# Tuning a nanobody against the exodeoxyribonuclease 7 small subunit

The target is the exodeoxyribonuclease 7 small subunit from Pseudomonadota.

Target sequence: MSPSKAKTAPAQANLPDDQAPPASFEAAVAELEALVDVMDSQNMGLDQLLTDYKRGAFLVKYCRDRLNQVRQEVTEIELGLNKPVAEGEQ

Starting nanobody, numbered sequentially along the chain: EVQVVESGGGLVQPGGSLRLSCAASGFSLGSDDAILGWYRQAPGNQHERVAIIYSSGIPHYPDSVKGRFTISRDNAKNTGYLQMNSLKSEDTAVYYCATYRKPPGEPVRRYWGQGTQVTVSS

Predicted structure:
């Protein structure tokens, strides 16, 4: 058992992980592009690079999940378009 | 025009506190996809990032300042902040605010302010 675990996180325990979602898909893409430029900065320590990488990975996952939701919604619309109004399909 | 202007630097005793401001104009902090960062450069040293806040408002810090520095935004005032507590002589530097924006259809651009001097000395 490590002492850091016995310390128990202070007030920060009420926060989600360090990753909050962006405001939109477009915001996520713009942040990813900005983050690449941030990560090109000189004199970043390994911990700072890892922090930026984790944020980038979260944003990529957010974008993928959002695209999957759109694909699912399109599929549901297409199924509805192929169903007759009185419960038939096509 | 996109600009950022730093202010709030000065002379302070070890153990003291300062709050730096980063006034943005030409864009909205937190809604124009800006990443806000604070960097410092001491004489004889390279630039060091001391804080970053992503578009979602999640802050991160290097170990050298973690627990002592806090980055934040006030979107109503379109201003970023760096609260610096428990200052040490090693924190003496010129502090710069950098913002990162992506104009539509263009590469991301980084904007630096002029910097504000922080001196921690007895």
């Amino acid at each position: 058992m490590s002492p850091s675990k016995a310390k128990t996180a202070p007030a920060q325990a009420n926060l989600p992980d360090d990753q909050a979602p962006p405001a939109s898909f477009e915001a996520a893409v713009a942040e990813l592009e900005a983050l690449v430029d941030v990560m090109d900065s000189q004199n970043m320590g390994l911990d700072q690079l890892l922090t930026d990488y984790k944020r980038g990975a979260f944003l990529v996952k957010y974008c993928r999940d959002r695209l999957n939701q759109v694909r699912q919604e399109v599929t549901e619309i297409e199924l509805g378009l192929n169903k007759p109004v009185a419960e038939g399909e096509q | 025009e996109v600009q950022v202007v730093e202010s709030g630097g000065g002379l302070v005793q070890p153990g003291g506190s300062l709050r730096l401001s980063c006034a943005a104009s030409g864009f909205s902090l937190g809604s124009d996809d800006a990443i806000l960062g604070w960097y410092r450069q001491a004489p004889g040293n390279q630039h060091e990032r001391v804080a970053i806040i992503y578009s979602s408002g999640i802050p991160h810090y290097p170990d050298s300042v973690k627990g002592r520095f806090t980055i934040s935004r006030d979107n109503a005032k379109n201003t970023g902040y760096l609260q610096m507590n428990s200052l040490k002589s090693e924190d003496t530097a010129v502090y710069y605010c950098a913002t990162y924006r992506k104009p539509p259809g263009e590469p991301v651009r980084r904007y630096w302010g002029q910097g504000t001097q922080v001196t921690v000395s007895s």

Nothing here has been measured in a lab: every structure and every effect on binding is a model's prediction.

## Mutant 1: D33G

Binding is modelled for D33G, and the swap helps. In the binder's CDR1 loop, Asp33 rests against target Ala30, whereas glycine only grazes target Ala27, Ala30, Glu31 and Ala34. Removing a negative charge beside an acidic helix may be what pays, even though the binder's framework loses contacts with target Gln48. D33G joins the parent sequence.

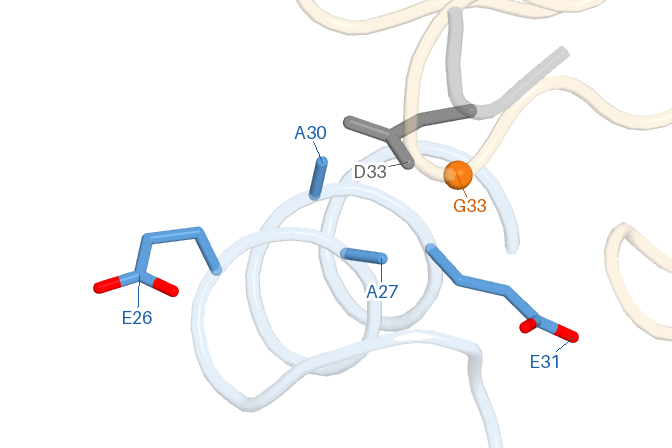
D33G, with the old side chain in gray, the new residue in orange, and target Glu26, Ala27, Ala30 and Glu31 in blue. Each close-up shows one of several predicted models, with close polar atoms joined by dashes; some don't hold up in repeat predictions, and the text doesn't count them.

## Mutant 2: Y54R and Y100S

Given Y54R and Y100S, the binder is expected to bind worse. Its Tyr54, in CDR2, lies against target Leu35 and Arg55 and hydrogen-bonds to Asp52. Arginine makes salt bridges with target Asp18 and Asp52, but gives up Leu35 and brings a positive charge close to Arg55.

In CDR3, Ser100 hydrogen-bonds to target Asp37 but loses the tyrosine's contact with Val38. Both swaps trade nonpolar contact for polar bonds, and either could be responsible.

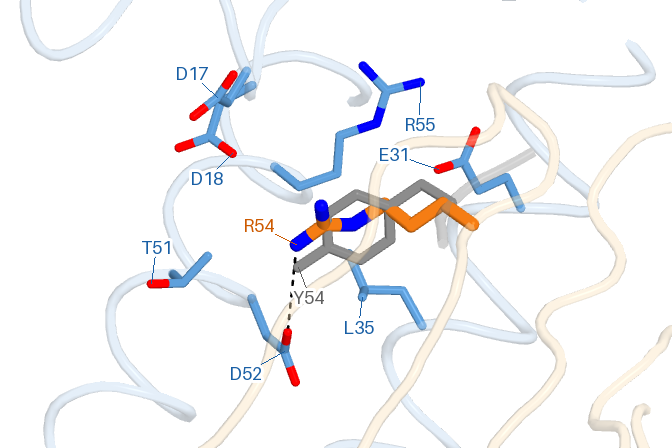
Y54R among target Asp18, Leu35, Asp52 and Arg55.

## Mutant 3: I35T and S55K

Predicted binding after I35T and S55K: sharply reduced. In the parent sequence, Ile35 of CDR1 nestles among target Glu31, Ala34, Leu35 and Val38, while Ser55 of CDR2 hydrogen-bonds to that same glutamate. The model cannot place the mutant reliably, so there are no new contacts to read. Threonine may be too small and polar for the patch, or lysine too long for the serine's spot.

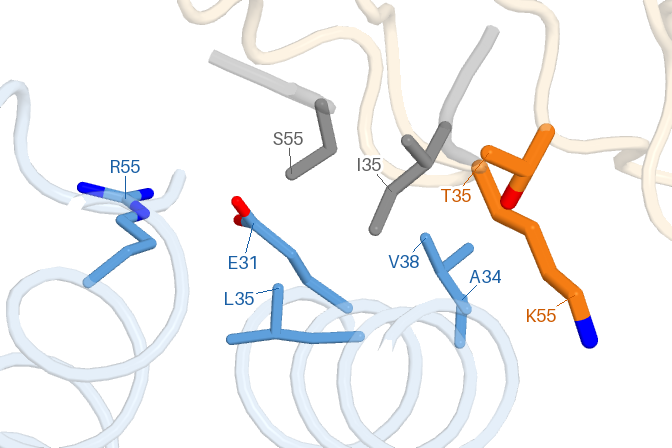
I35T and S55K with target Glu31, Ala34, Leu35, Val38 and Arg55.

## Mutant 4: Y54L

Next comes Y54L, and the predicted call is weaker binding. Leucine touches target Glu31 in place of the tyrosine's partners, Leu35, Asp52 and Arg55. The binder shifts: its Arg49 and Ile52 settle against target Val38, while its Ile35 loses target Leu35 and Val38. Hydrophobicity alone seems a poor substitute for a ring tipped with a hydroxyl.

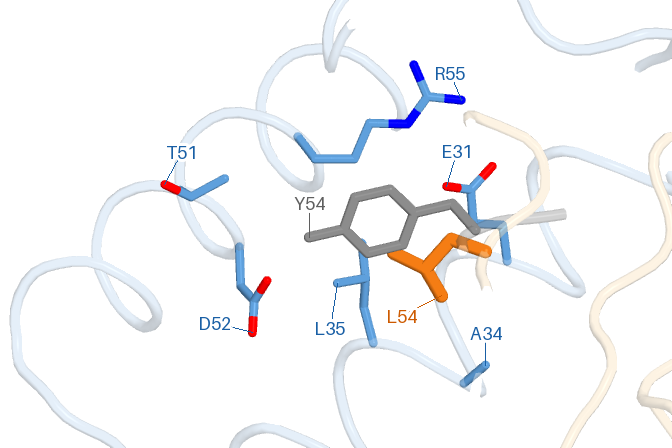
Y54L beside target Glu31, Leu35, Asp52 and Arg55.

## Mutant 5: Y54D

When binding is computed for Y54D, the swap hurts badly. No dependable arrangement of the complex emerges. Aspartate lacks the ring that covers target Leu35, and it would put a negative charge near target Asp52, where tyrosine offers a hydrogen bond. Both changes plausibly contribute, and the parent sequence keeps Tyr54.

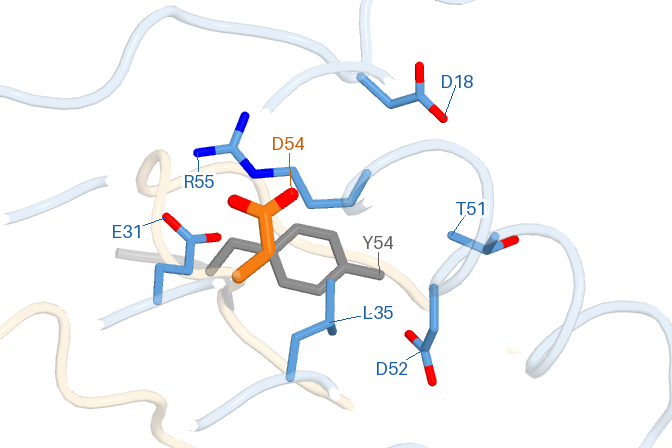
Y54D laid onto the parent sequence's pose, near target Leu35, Asp52 and Arg55.

## Mutant 6: S56W

With S56W, the model expects the binder to hold the target less well. Ser56 in CDR2 sits against target Ala20 and hydrogen-bonds to target Arg55. Tryptophan loses that bond and only skims target Ala20 and Pro21, and the binder's neighboring Ser55 loses its bond to target Glu31. A small polar residue appears to suit this part of the loop better.

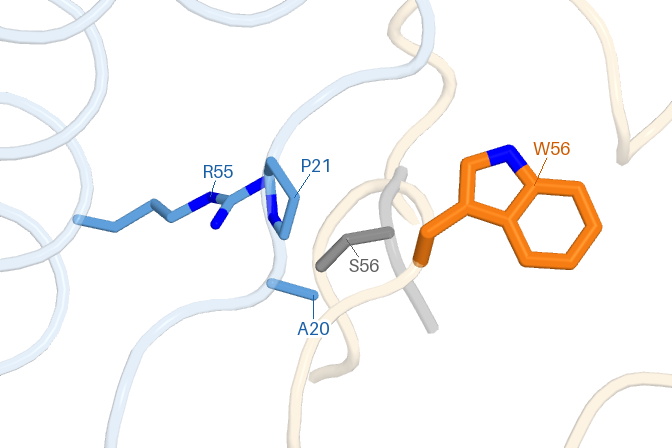
S56W with target Ala20, Pro21 and Arg55.

## Mutant 7: D32I

Computed binding after D32I: about the same. Asp32 in CDR1 touches target Ala27, and isoleucine extends that contact to Glu26 and Ala30. The wider footprint brings no clear benefit, which suggests that this position contributes little. The parent sequence keeps its aspartate.

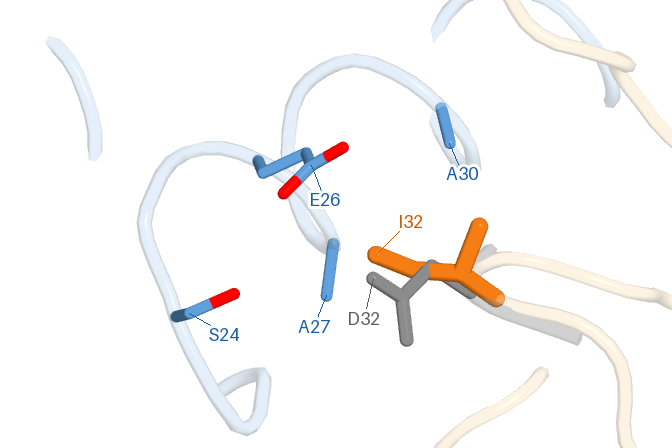
D32I alongside target Ser24, Glu26, Ala27 and Ala30.

## Mutant 8: V108Y

For V108Y, the prediction is a drop in binding. Val108 in CDR3 fits against target Glu33, Ala34 and Asp37. Tyrosine still reaches the acidic residues but loses Ala34, and binder Lys102 comes away from target Ala30. The larger ring may keep CDR3 from lying close to the helix.

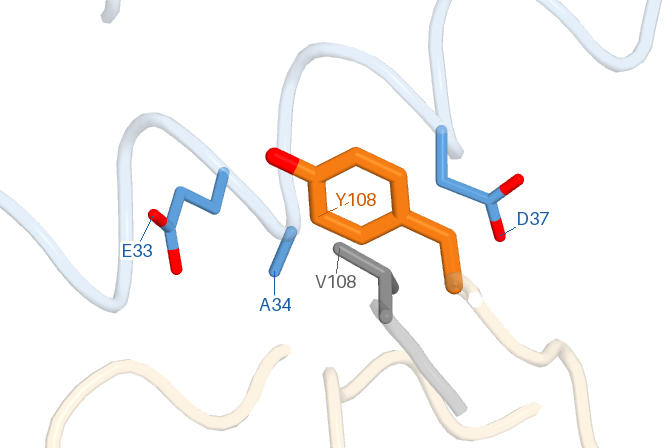
V108Y facing target Glu33, Ala34 and Asp37.

## Mutant 9: I35L

Binding is modelled for I35L, which neither helps nor hurts. The new leucine keeps target Glu31, Ala34 and Leu35 but lets go of Val38. Elsewhere, gains include a backbone hydrogen bond from binder Ser55 to target Glu31, while binder Val108 loses target Asp37. The changes appear to cancel, and the swap is not carried forward.

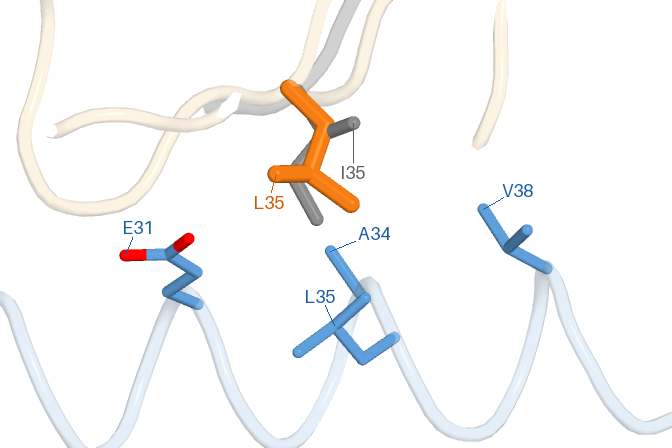
I35L with target Glu31, Ala34, Leu35 and Val38.

## Mutant 10: Y100K

If the binder carries Y100K, it is predicted to bind worse. Lysine keeps the tyrosine's contacts with target Asp37 and Val38. It also adds a salt bridge to Asp37 and hydrogen bonds to that residue's backbone and to target Ser41. These contacts do not explain the loss, a reminder that extra polar bonds need not add up to a better interface.

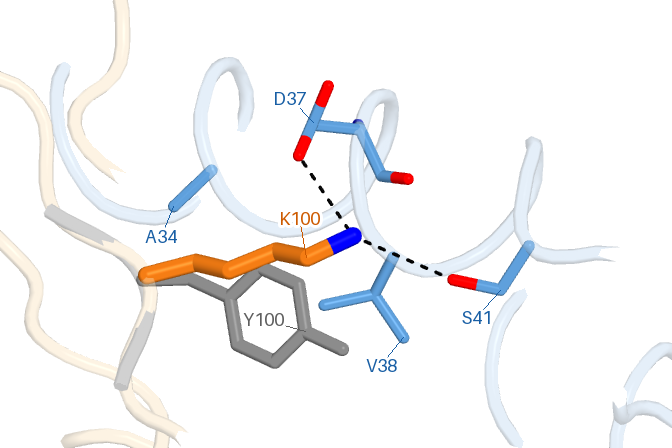
Y100K near target Ala34, Asp37, Val38 and Ser41.

## Mutant 11: I52Y and S55H

Expected binding after I52Y and S55H: greatly reduced. Both swaps enlarge CDR2 residues: Ile52, which lightly brushes target Val38 and Asp52, and Ser55, which hydrogen-bonds to target Glu31. The model finds no convincing way to seat the mutant. Crowding is a reasonable guess, but the two effects cannot be separated here.

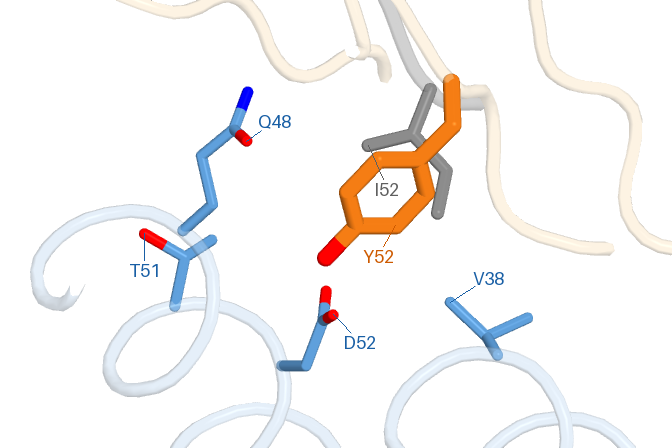
I52Y overlaid on the parent sequence's pose, with target Val38, Gln48, Thr51 and Asp52.

## Mutant 12: I58N

Next comes I58N, and the predicted call is stronger binding. Ile58 in CDR2 leans on Asp18 and Ala20 in a target loop. Asn58 stays against Asp18 and gains a hydrogen bond to it, while binder Ser56 picks up hydrogen bonds to the backbone of target Ala20 and Pro21.

A polar residue here may let the two loops settle together, so part of the benefit could come through a neighbor. I58N joins D33G in the parent sequence.

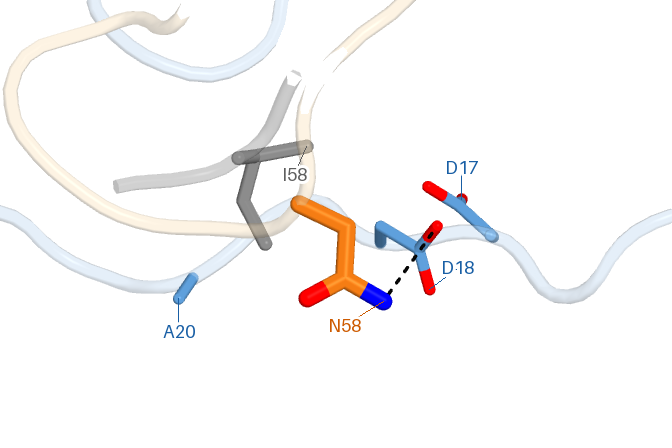
I58N beside target Asp17, Asp18 and Ala20.

## Mutant 13: D32V and G57M

Binding is computed for D32V with G57M, and the pair hurts. Binder Val32 touches target Ala27 just as the aspartate does. In CDR2, Gly57 grazes target Ala20, but methionine finds no lasting partner. Binder Gln46 also loses a hydrogen bond to target Asn43. Since isoleucine is tolerated at position 32, suspicion falls on the methionine, though it is not tested alone.

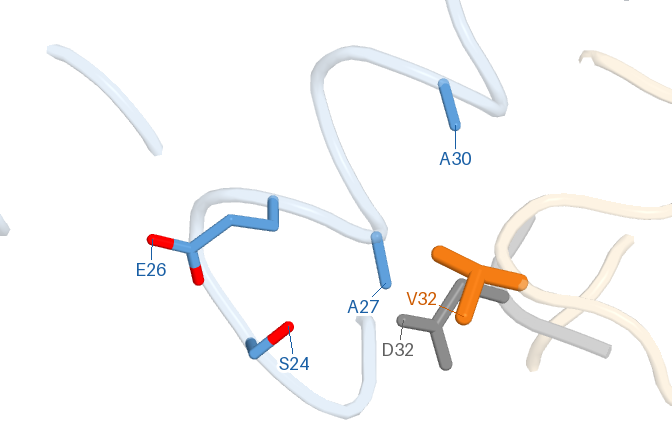
D32V with target Ser24, Glu26, Ala27 and Ala30.

## Mutant 14: Y100T and K102R

Given Y100T and K102R, both in CDR3, the binder is expected to bind better. Thr100 keeps target Asp37 and Val38 and adds Ala34. Arg102 does what the lysine does, resting on target Ala30 and forming a salt bridge with Glu33. Binder Asp32, meanwhile, loses target Ala27.

Compact threonine may fit the helix more closely, or arginine may pair better with the glutamate, so neither earns the credit alone. Both enter the parent sequence.

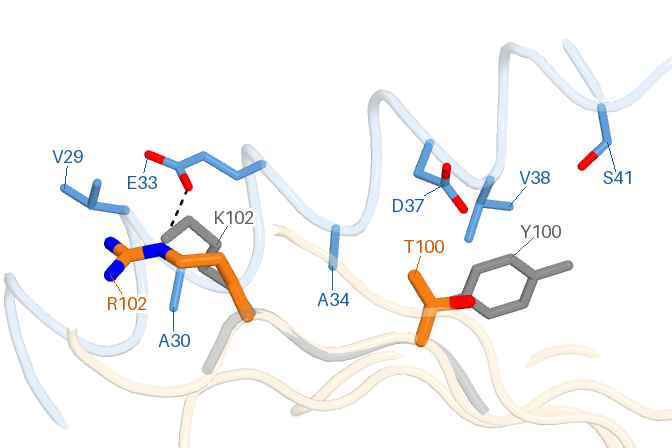
Y100T and K102R along target Ala30, Glu33, Ala34, Asp37 and Val38.

## Mutant 15: G33N and I52R

Modelled binding after G33N and I52R: far weaker. The binder's Gly33 lies just within reach of target Ala27, Glu31 and Ala34, as its Ile52 does of target Val38 and Asp52. With both enlarged, the model gives no trustworthy placement. Light contact may not mean spare room, though either swap could be the cause.

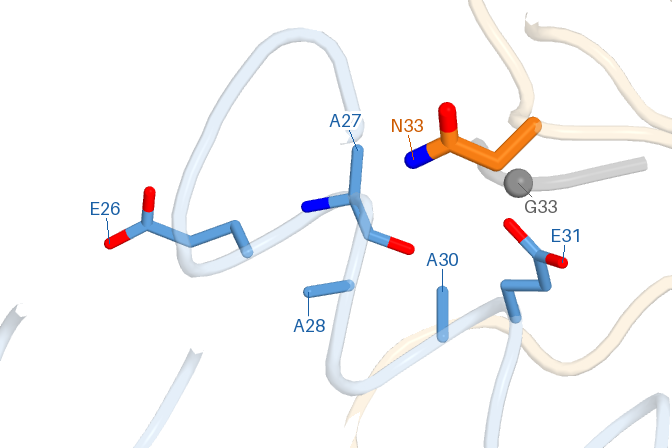
G33N superimposed on the parent sequence's pose, near target Ala27, Ala30 and Glu31.

## Mutant 16: G57V and R102H

For G57V with R102H, the prediction is a large drop in binding. Binder His102 stays against target Ala30 and Glu33, but a hydrogen bond replaces the salt bridge. Binder Val57 reaches target Arg55, while neighboring Ser56 loses its bond to the backbone of target Ala20. Binder Val108 also slips off target Ala34.

Renewed framework contacts with target Gln48 do not compensate. The missing charge, a disturbed CDR2 loop or both could account for the result.

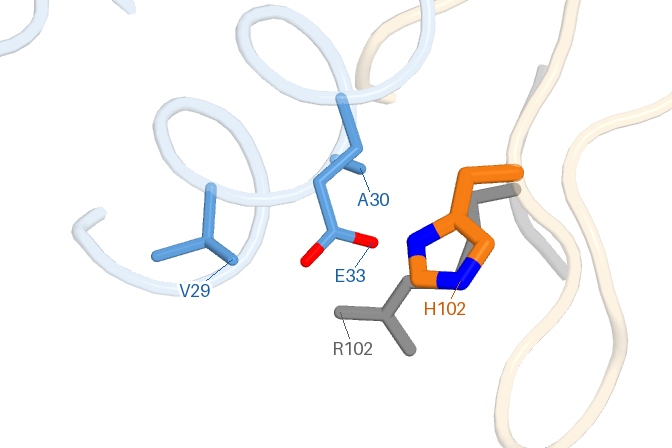
R102H facing target Val29, Ala30 and Glu33.

## Mutant 17: G33Y and H60K

When binding is modelled for G33Y and H60K, the pair hurts severely. Binder Tyr33 lies on target Ala27 and Ala30, and Lys60 in CDR2 keeps the histidine's contact with target Thr51. The visible losses are at binder Ser56, which no longer hydrogen-bonds to the backbone of target Ala20 and Pro21. Bulk at position 33 might nudge the binder away from that loop, but the lysine cannot be ruled out.

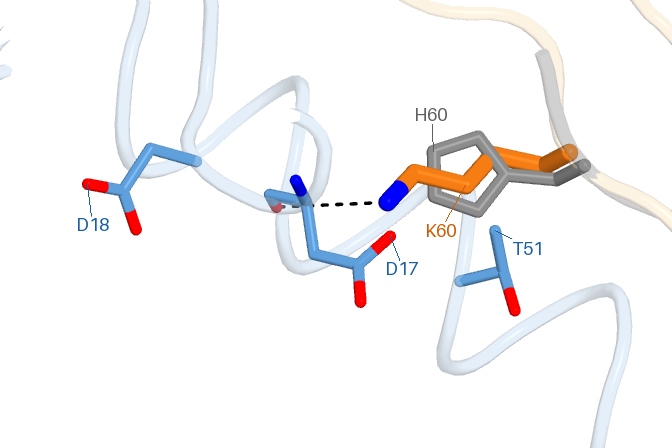
H60K with target Asp17, Asp18 and Thr51.

## Mutant 18: I52F

With I52F, the binder is predicted to bind much worse. Phenylalanine presses on target Val38, which isoleucine only brushes. In exchange, binder Ile35 loses Val38, and binder Ser56 no longer rests on target Ala20. The ring seems to displace more useful contacts, a reading that also fits the paired swaps that put tyrosine or arginine here. The parent sequence keeps Ile52.

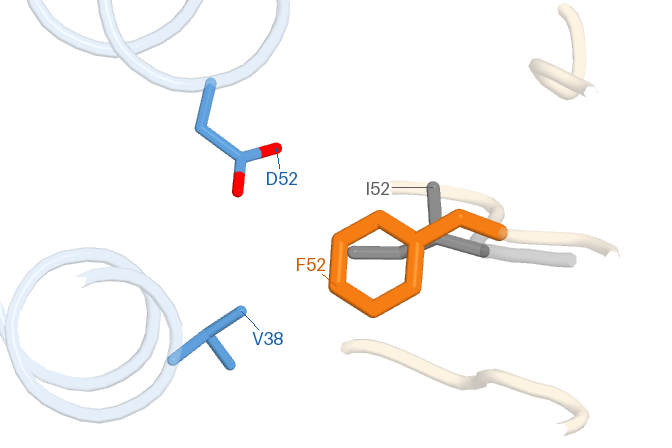
I52F next to target Val38 and Asp52.

## The resulting design

The best design carries D33G, I58N, Y100T and K102R. It is predicted to bind far better than the starting nanobody, with moderate confidence in the modelled interface.

Final sequence: EVQVVESGGGLVQPGGSLRLSCAASGFSLGSDGAILGWYRQAPGNQHERVAIIYSSGNPHYPDSVKGRFTISRDNAKNTGYLQMNSLKSEDTAVYYCATTRRPPGEPVRRYWGQGTQVTVSS

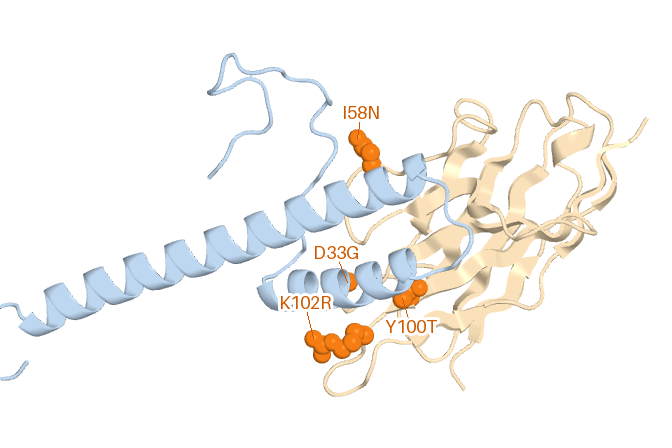
The whole final complex, with the target in pale blue, the binder in pale orange and the side chains that differ from the start as orange spheres.

## What this target wants from a binder

The predictions favor a binder that covers the target's nonpolar patch at Ala34, Leu35 and Val38 and pairs with the acidic residues around it. On the binder, that means isoleucine or leucine at 35 and tyrosine at 54, which combines contact with target Leu35 and a hydrogen bond to Asp52. Framework Arg49 adds a salt bridge to the same aspartate.

In CDR3, they favor compact Thr100 and Val108 against the helix, together with a positive Arg102 facing target Glu33. In CDR2, they favor small polar residues: Ser55 for target Glu31, Ser56 for target Arg55 and the backbone of Ala20 and Pro21, and Asn58 beside target Asp18. In the final model, that last pair hydrogen-bonds backbone to backbone, so asparagine's role may be indirect.

Glycine is the preferred residue at binder position 33 and the safer choice at 57, although the evidence at 57 comes only from paired swaps. The predictions argue against replacing the binder's Tyr54, adding bulk at its positions 52, 56 or 108, and introducing a positive charge at 100 merely because an acidic partner is within reach.